Biochemist: A methionine sits among phenylalanines and acidic residues at this site on a MOSC domain-containing protein from Hyphomicrobiales.

The target sequence: MIEITIFPMRSLPDGSATIAERPIDPEFWDVLVQDDNGELLDEKEDLETYGAAEAAVGLFLLKYPDASVDYH

The starting binder, a nanobody: EVQLVESGGGLVQPGGSLRLSCAASGFTFSDYGMSWVRQAPGKGLEWIGRINHKIYYYYNPSLKSLVTISRDNSKNTLYLQMNSLRAEDTATYYCARPDYSKGKFDYWGQGTTVTVSS

Predicted structure:
């Protein structure tokens, strides 16, 4: 099963980034498309709004129509 | 010529910690995202997490509090730090690199086995 996941992201002081956990507000969003093994099939990074992340999911569903979508 | 070699597995007591290493060769390591995946005996593969070339960290939500992925690009090495280990963490642990020309992971290490037992 292919899974499309929206990751809320935040920057770290050294210039890296990780998942923004509540109560930390996200600064941007990444969308990853993975198979059952965690293999990365596709991605869209550094999306500035949640709406842009939802648009990316919509485009990925055209390419991966059987994928499930996971809100993170 | 791409090689990934995991090491650092072994027997550890519940509650213990372990750091696994993945030595990479045959490619420009700093240009690639890398993943850790594990397989418990008799189970399917479980994705642990990924660190990409921009040093963005993505973790399986069920494992996020237990693991930390890091990389040292000067040593071509990927790391997995595991803490508070439990028996269900017993598995063979693999590092993997995507093959962007094929759109999937084509390069896997041989795995290193972690056994958590009292």
């Amino acid at each position: 099963m292919i899974e499309i996941t929206i990751f809320p992201m935040r920057s770290l002081p050294d210039g890296s980034a990780t998942i923004a956990e509540r109560p930390i507000d996200p600064e941007f969003w990444d969308v990853l498309v993975q198979d059952d093994n965690g293999e990365l099939l596709d991605e869209k990074e550094d999306l500035e709004t949640y709406g842009a992340a939802e648009a990316a999911v919509g485009l990925f569903l055209l390419k991966y129509p059987d994928a499930s979508v996971d809100y993170h | 010529e791409v090689q990934l070699v995991e090491s650092g597995g072994g027997l550890v007591q519940p509650g213990g910690s372990l750091r696994l290493s993945c030595a990479a060769s045959g490619f420009t390591f700093s240009d690639y995202g890398m993943s850790w995946v594990r397989q418990a005996p008799g189970k399917g593969l479980e994705w642990i997490g990924r660190i990409n070339h921009k040093i963005y960290y993505y973790y399986n939500p069920s494992l996020k509090s237990l693991v930390t992925i890091s990389r040292d690009n000067s040593k071509n090495t990927l790391y997995l730090q595991m803490n508070s280990l439990r028996a269900e963490d017993t598995a063979t642990y693999y590092c993997a690199r995507p093959d962007y020309s094929k759109g999937k992971f084509d390069y896997w290490g041989q795995g290193t086995t972690v056994t958590v037992s009292s």

Structural biologist: Every structure and binding effect we discuss is inferred by computation rather than measured.

Biochemist: What does Y100S, in the binder's CDR3, do to the strength of the complex?

Structural biologist: The starting design has no reliable pose, so Tyr100's contacts are unknown. The substitution is predicted to strengthen the complex, and this design becomes the reference, our best so far. Ser100 makes no lasting target contact; perhaps shedding the ring removes an obstruction.

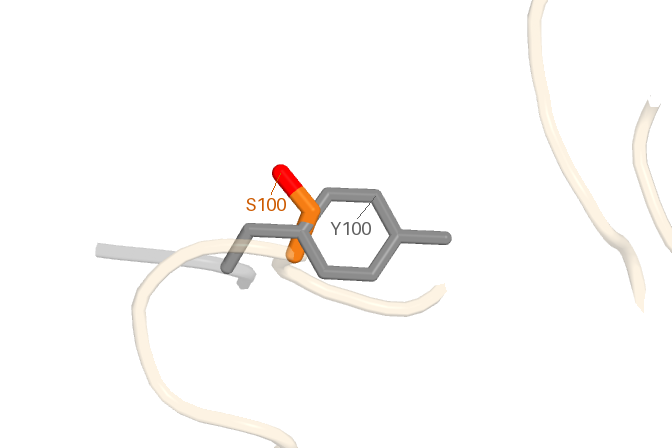
Y100S, with the old side chain gray and the new orange; target residues, otherwise blue, are too distant to appear. In every panel, a dashed line is a polar contact in that particular model; the discussion ignores those that don't recur across predictions.

Biochemist: Give me a verdict on I55F in CDR2: tighter, looser or the same?

Structural biologist: Ile55 rests against target Ser16 and shares a backbone hydrogen bond with Ala17. Tighter, by prediction, so this is the new reference. Phe55 keeps both contacts. Binder Lys64 gains a salt bridge to target Glu21, while binder Tyr59 and Phe105 lose contacts with target Ile19 and Glu39, leaving no clear explanation.

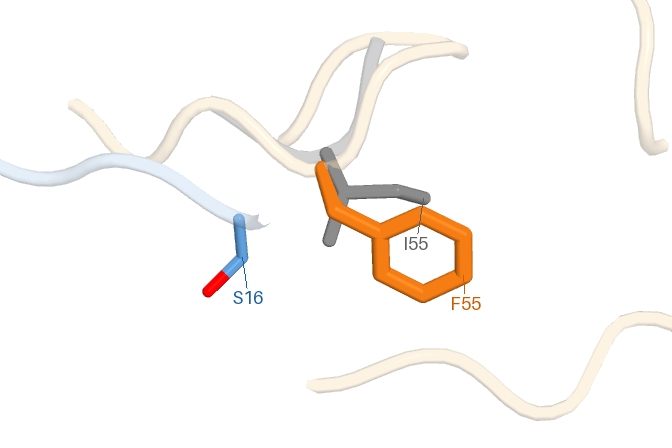
I55F beside target Ser16.

Biochemist: What does R50M do to affinity?

Structural biologist: Arg50, in CDR2, lies against target Leu40. Predicted affinity falls, so the reference stands. Met50 still meets that leucine, and binder Phe105 regains a backbone hydrogen bond to target Glu39, so the contacts don't explain the loss.

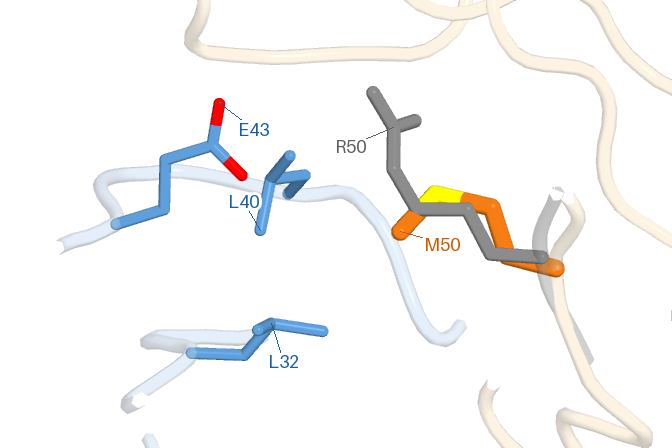
R50M with target Leu32, Leu40 and Glu43.

Biochemist: Do Y57T, F105Y and D106A together leave binding unchanged?

Structural biologist: Tyr57 pairs backbones with target Ala17 and leans on Thr18; binder Phe105 and Asp106 have no stable target partners. No, modelled binding drops sharply, and no dependable pose remains. The blame cannot be divided among the three.

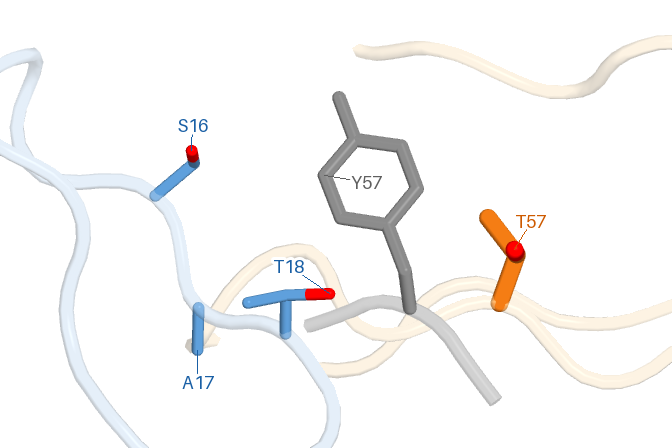
Y57T with target Ser16, Ala17 and Thr18.

Biochemist: How do N52Y, K54Y and Y58H, all in CDR2, look for binding?

Structural biologist: Asn52 hydrogen-bonds to target Glu45, and Lys54 forms salt bridges with target Glu45 and Asp46. Tyr58 nestles against target Phe7, Met9, Asp30 and Leu32, hydrogen-bonding to the aspartate. Very poor: predicted binding deteriorates greatly, and the binder cannot be placed reliably. Replacing three partners of the target's carboxylates at once is a plausible cause.

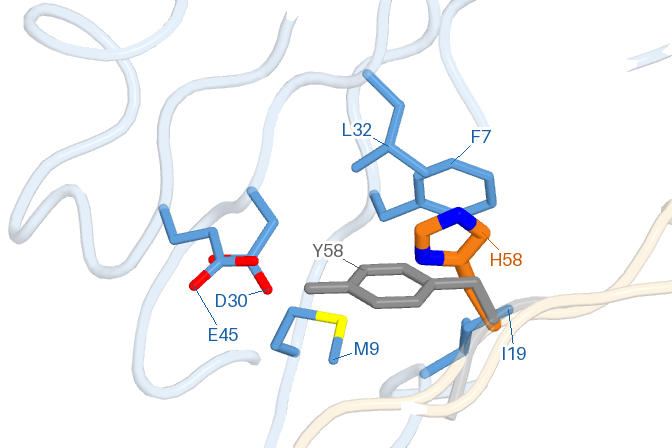
Y58H laid onto the earlier pose, near target Phe7, Met9, Asp30 and Leu32.

Biochemist: With Y56R, does the binder become less sticky?

Structural biologist: Tyr56 touches target Met9, Ala17, Phe28, Asp30 and Asp46, hydrogen-bonding to the last. No, it is predicted to be about equally sticky, and the reference keeps tyrosine. Arg56 meets target Phe28 and forms salt bridges with Asp30, Glu45 and Asp46, while binder Lys54 loses its bridge to target Asp46. New charge pairs probably offset lost packing.

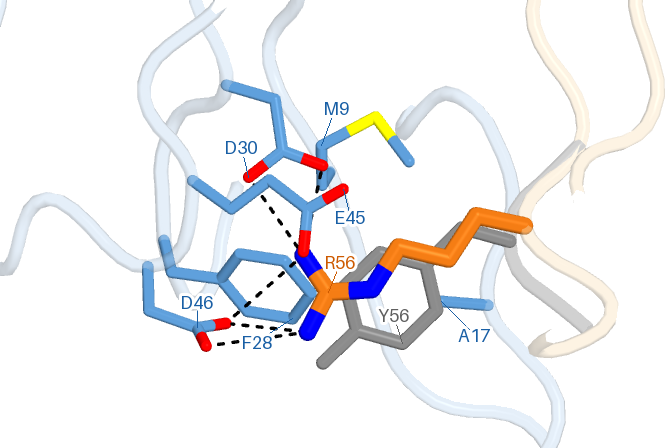
Y56R among target Met9, Phe28, Asp30, Glu45 and Asp46.

Biochemist: What do F55D, Y57T and F105Y do to the strength of the complex?

Structural biologist: Phe55 and Tyr57 line the target strand from Ser16 to Thr18, while binder Phe105 has no persistent contact. The modelled complex weakens greatly, with no trustworthy pose. Disturbed strand pairing, or extra negative charge near an acidic target, could be responsible.

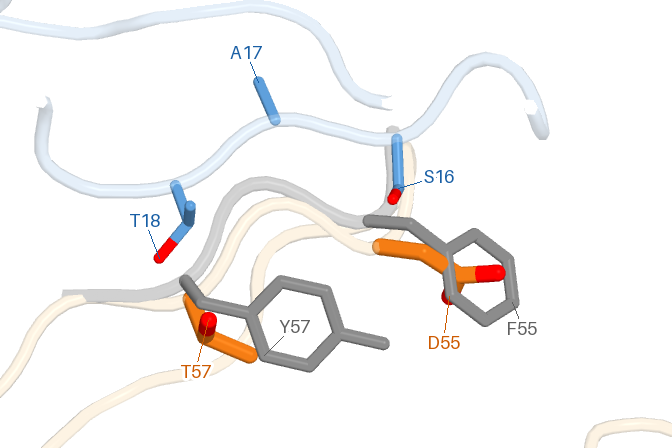
Y57T and F55D laid onto the earlier pose, beside target Ser16, Ala17 and Thr18.

Biochemist: And your verdict on Y58H alone?

Structural biologist: Tyr58, again, covers target Phe7, Met9 and Leu32 and hydrogen-bonds to Asp30. Far looser, by prediction, and the pose becomes uncertain. Histidine is smaller and more polar, so it probably cannot both fill that hydrophobic patch and reach the aspartate. This substitution could suffice to explain the loss when it accompanies N52Y and K54Y, though those two need not be harmless.

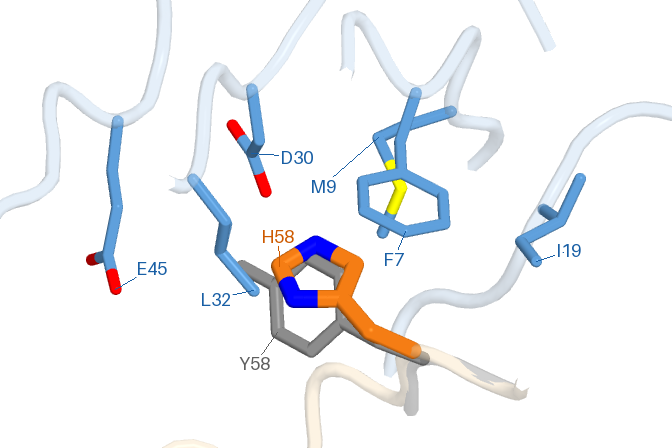
Y58H superimposed on the earlier pose, with target Phe7, Met9, Asp30 and Leu32.

Biochemist: What do P98D and F105S do to affinity?

Structural biologist: Neither Pro98 nor Phe105 engages the target consistently. The pair raises predicted affinity and joins the reference. Asp98 now lies against target Leu40, and Ser105 makes a backbone hydrogen bond to target Glu39. CDR3 seems to settle better against this loop, though neither substitution can be credited alone.

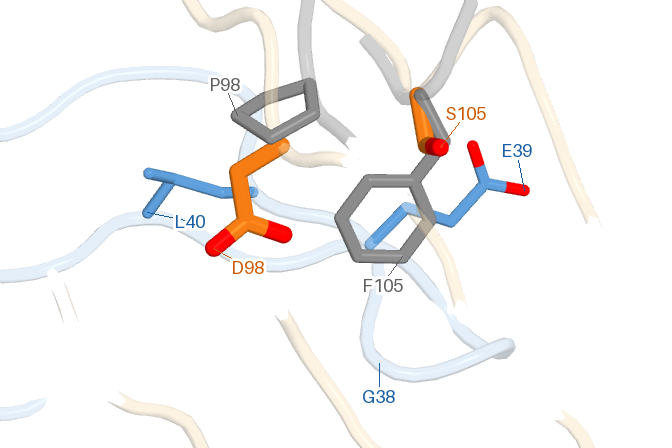
P98D and F105S beside target Gly38, Glu39 and Leu40.

Biochemist: Do N52Q and F55G leave binding unchanged?

Structural biologist: Asn52 hydrogen-bonds to target Glu45, and Phe55 contacts target Ser16 and Ala17. No, computed binding falls steeply, without a convincing pose. Glutamine may be too long for that hydrogen bond, and glycine may loosen the paired backbone.

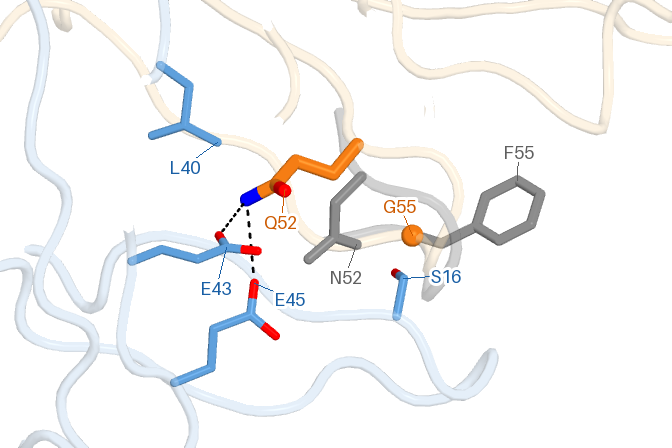
N52Q and F55G with target Ser16, Leu40, Glu43 and Glu45.

Biochemist: How does the reversal F55I look?

Structural biologist: Phe55 has those same contacts with target Ser16 and Ala17. Unremarkable: predicted binding is about unchanged, and phenylalanine stays. Ile55 preserves both contacts, so the ring's earlier advantage may depend on the surrounding sequence.

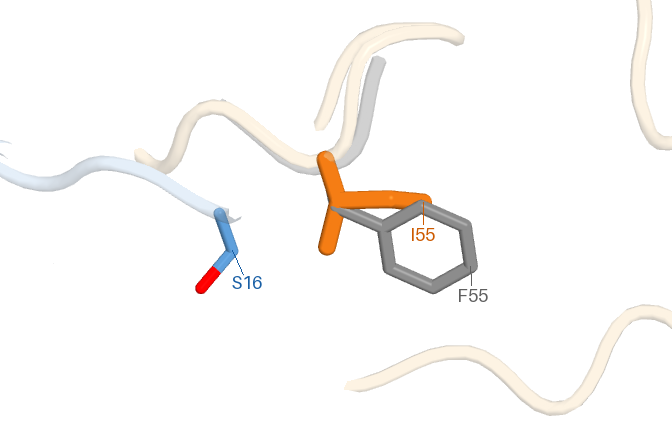
F55I beside target Ser16.

Biochemist: Does D98N make the binder less sticky?

Structural biologist: Asp98 rests on target Leu40. Yes, much less sticky in the prediction. Asn98 loses steady contact, while binder Lys104 gains a backbone hydrogen bond with that leucine. Since aspartate and asparagine are similar in size, the charge may help hold CDR3 in a favorable shape.

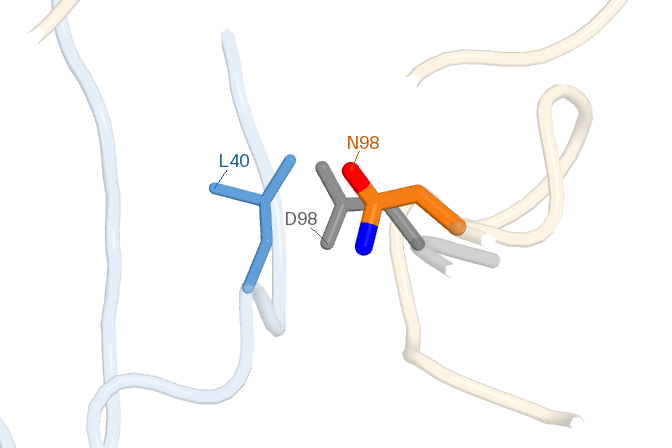
D98N beside target Leu40.

Biochemist: What does Y59Q do to the strength of the complex?

Structural biologist: Tyr59 only grazes target Phe7 and Ile19. The predicted complex is far weaker. Gln59 grazes the same residues, and binder Lys64 stops packing against target Glu21. That hardly explains so large a loss; the ring might support the binder's own structure.

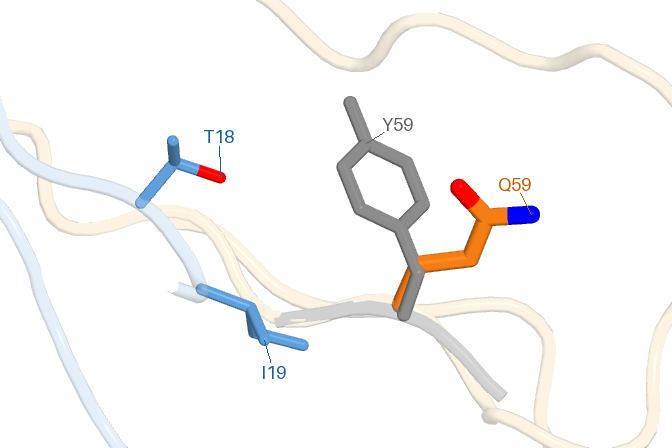
Y59Q near target Thr18 and Ile19.

Biochemist: F55V with K104N: tighter, looser or the same?

Structural biologist: Phe55 meets target Ser16 and Ala17, and Lys104 lies along target Glu39 and Leu41. Looser, as modelled. Val55 retains both contacts, whereas Asn104 trades its packing for a backbone hydrogen bond with target Leu40. That trade may be costly, but the two effects are not separated.

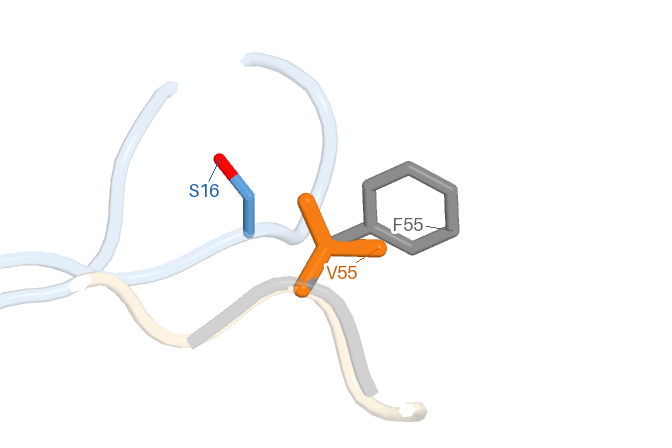
F55V beside target Ser16.

Biochemist: What do Y57L and K104R do to affinity?

Structural biologist: Tyr57 pairs backbones with target Ala17, and Lys104 contacts target Glu39 and Leu41. They lower expected affinity, so the reference stands. Leu57 keeps the pairing and touches target Thr18, but Arg104 merely brushes target Glu39 through Leu41. Lost lysine packing is again a possible cause.

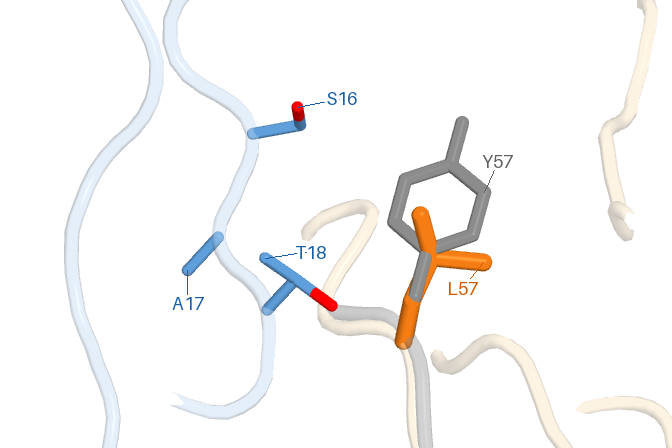
Y57L with target Ser16, Ala17 and Thr18.

Biochemist: Do R50Y, S105R and D106A leave binding unchanged?

Structural biologist: Arg50 touches target Leu40 and hydrogen-bonds to the Gly38 backbone. Binder Ser105 has its backbone bond to target Glu39, and binder Asp106 has no steady partner. No, predicted binding goes up, making this the reference. Tyr50 stays against target Leu40, Arg105 forms salt bridges with target Asp35 and Glu39, and Ala106 adds packing and a backbone bond to that glutamate. Binder Tyr57 also gains a backbone bond to target Thr18, and Ser100 reaches target Leu41. A more positive CDR3 probably suits this acidic loop, though no substitution is isolated.

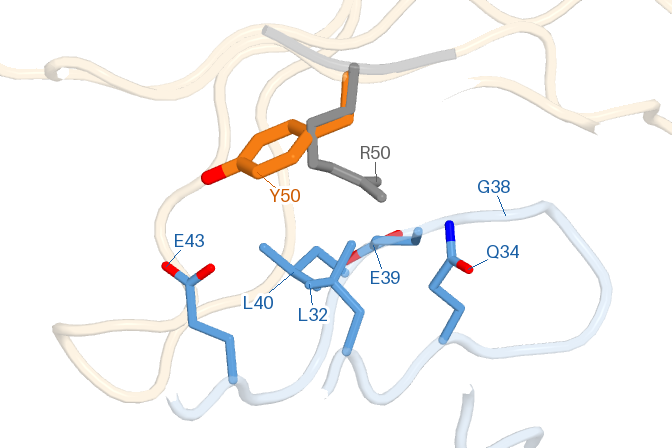
R50Y near target Gln34, Gly38, Glu39 and Leu40.

Biochemist: Which design is best overall?

Structural biologist: That one, predicted to bind far better than the start, with a confidently modelled interface. It carries R50Y, I55F, P98D, Y100S, F105R and D106A.

Its sequence: EVQLVESGGGLVQPGGSLRLSCAASGFTFSDYGMSWVRQAPGKGLEWIGYINHKFYYYYNPSLKSLVTISRDNSKNTLYLQMNSLRAEDTATYYCARDDSSKGKRAYWGQGTTVTVSS

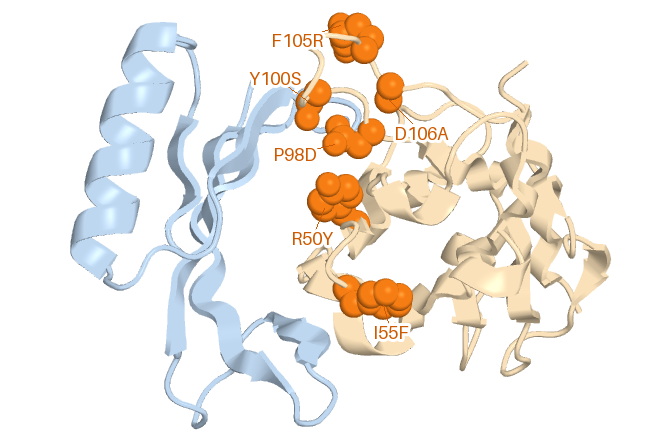
The final complex, target pale blue and binder pale orange, with side chains that differ from the start as orange spheres.

Biochemist: So what does this target want from a binder?

Structural biologist: The predictions favor a CDR2 that pairs backbones with target Ala17 through binder positions 55 and 57, with phenylalanine or isoleucine at the first and tyrosine at the second. Binder Tyr56 and Tyr58 cover the patch around target Met9 and hydrogen-bond to aspartates, with arginine tolerated at 56. Binder Asn52 and Lys54 supply partners for target Glu45 and Asp46.

Along the target's Asp35 to Leu41 stretch, they favor binder Tyr50, acidic Asp98, small Ser100 and Ala106, and positive Arg105. In the framework, Trp47 packs against target Phe7, and Lys64 pairs with target Glu21.

They disfavor Y58H, Y59Q and D98N strongly, and R50M more moderately. Combinations replacing binder Asn52, Tyr57 or Lys104, or putting glycine or aspartate at 55, are also predicted to bind worse, though individual blame there remains uncertain.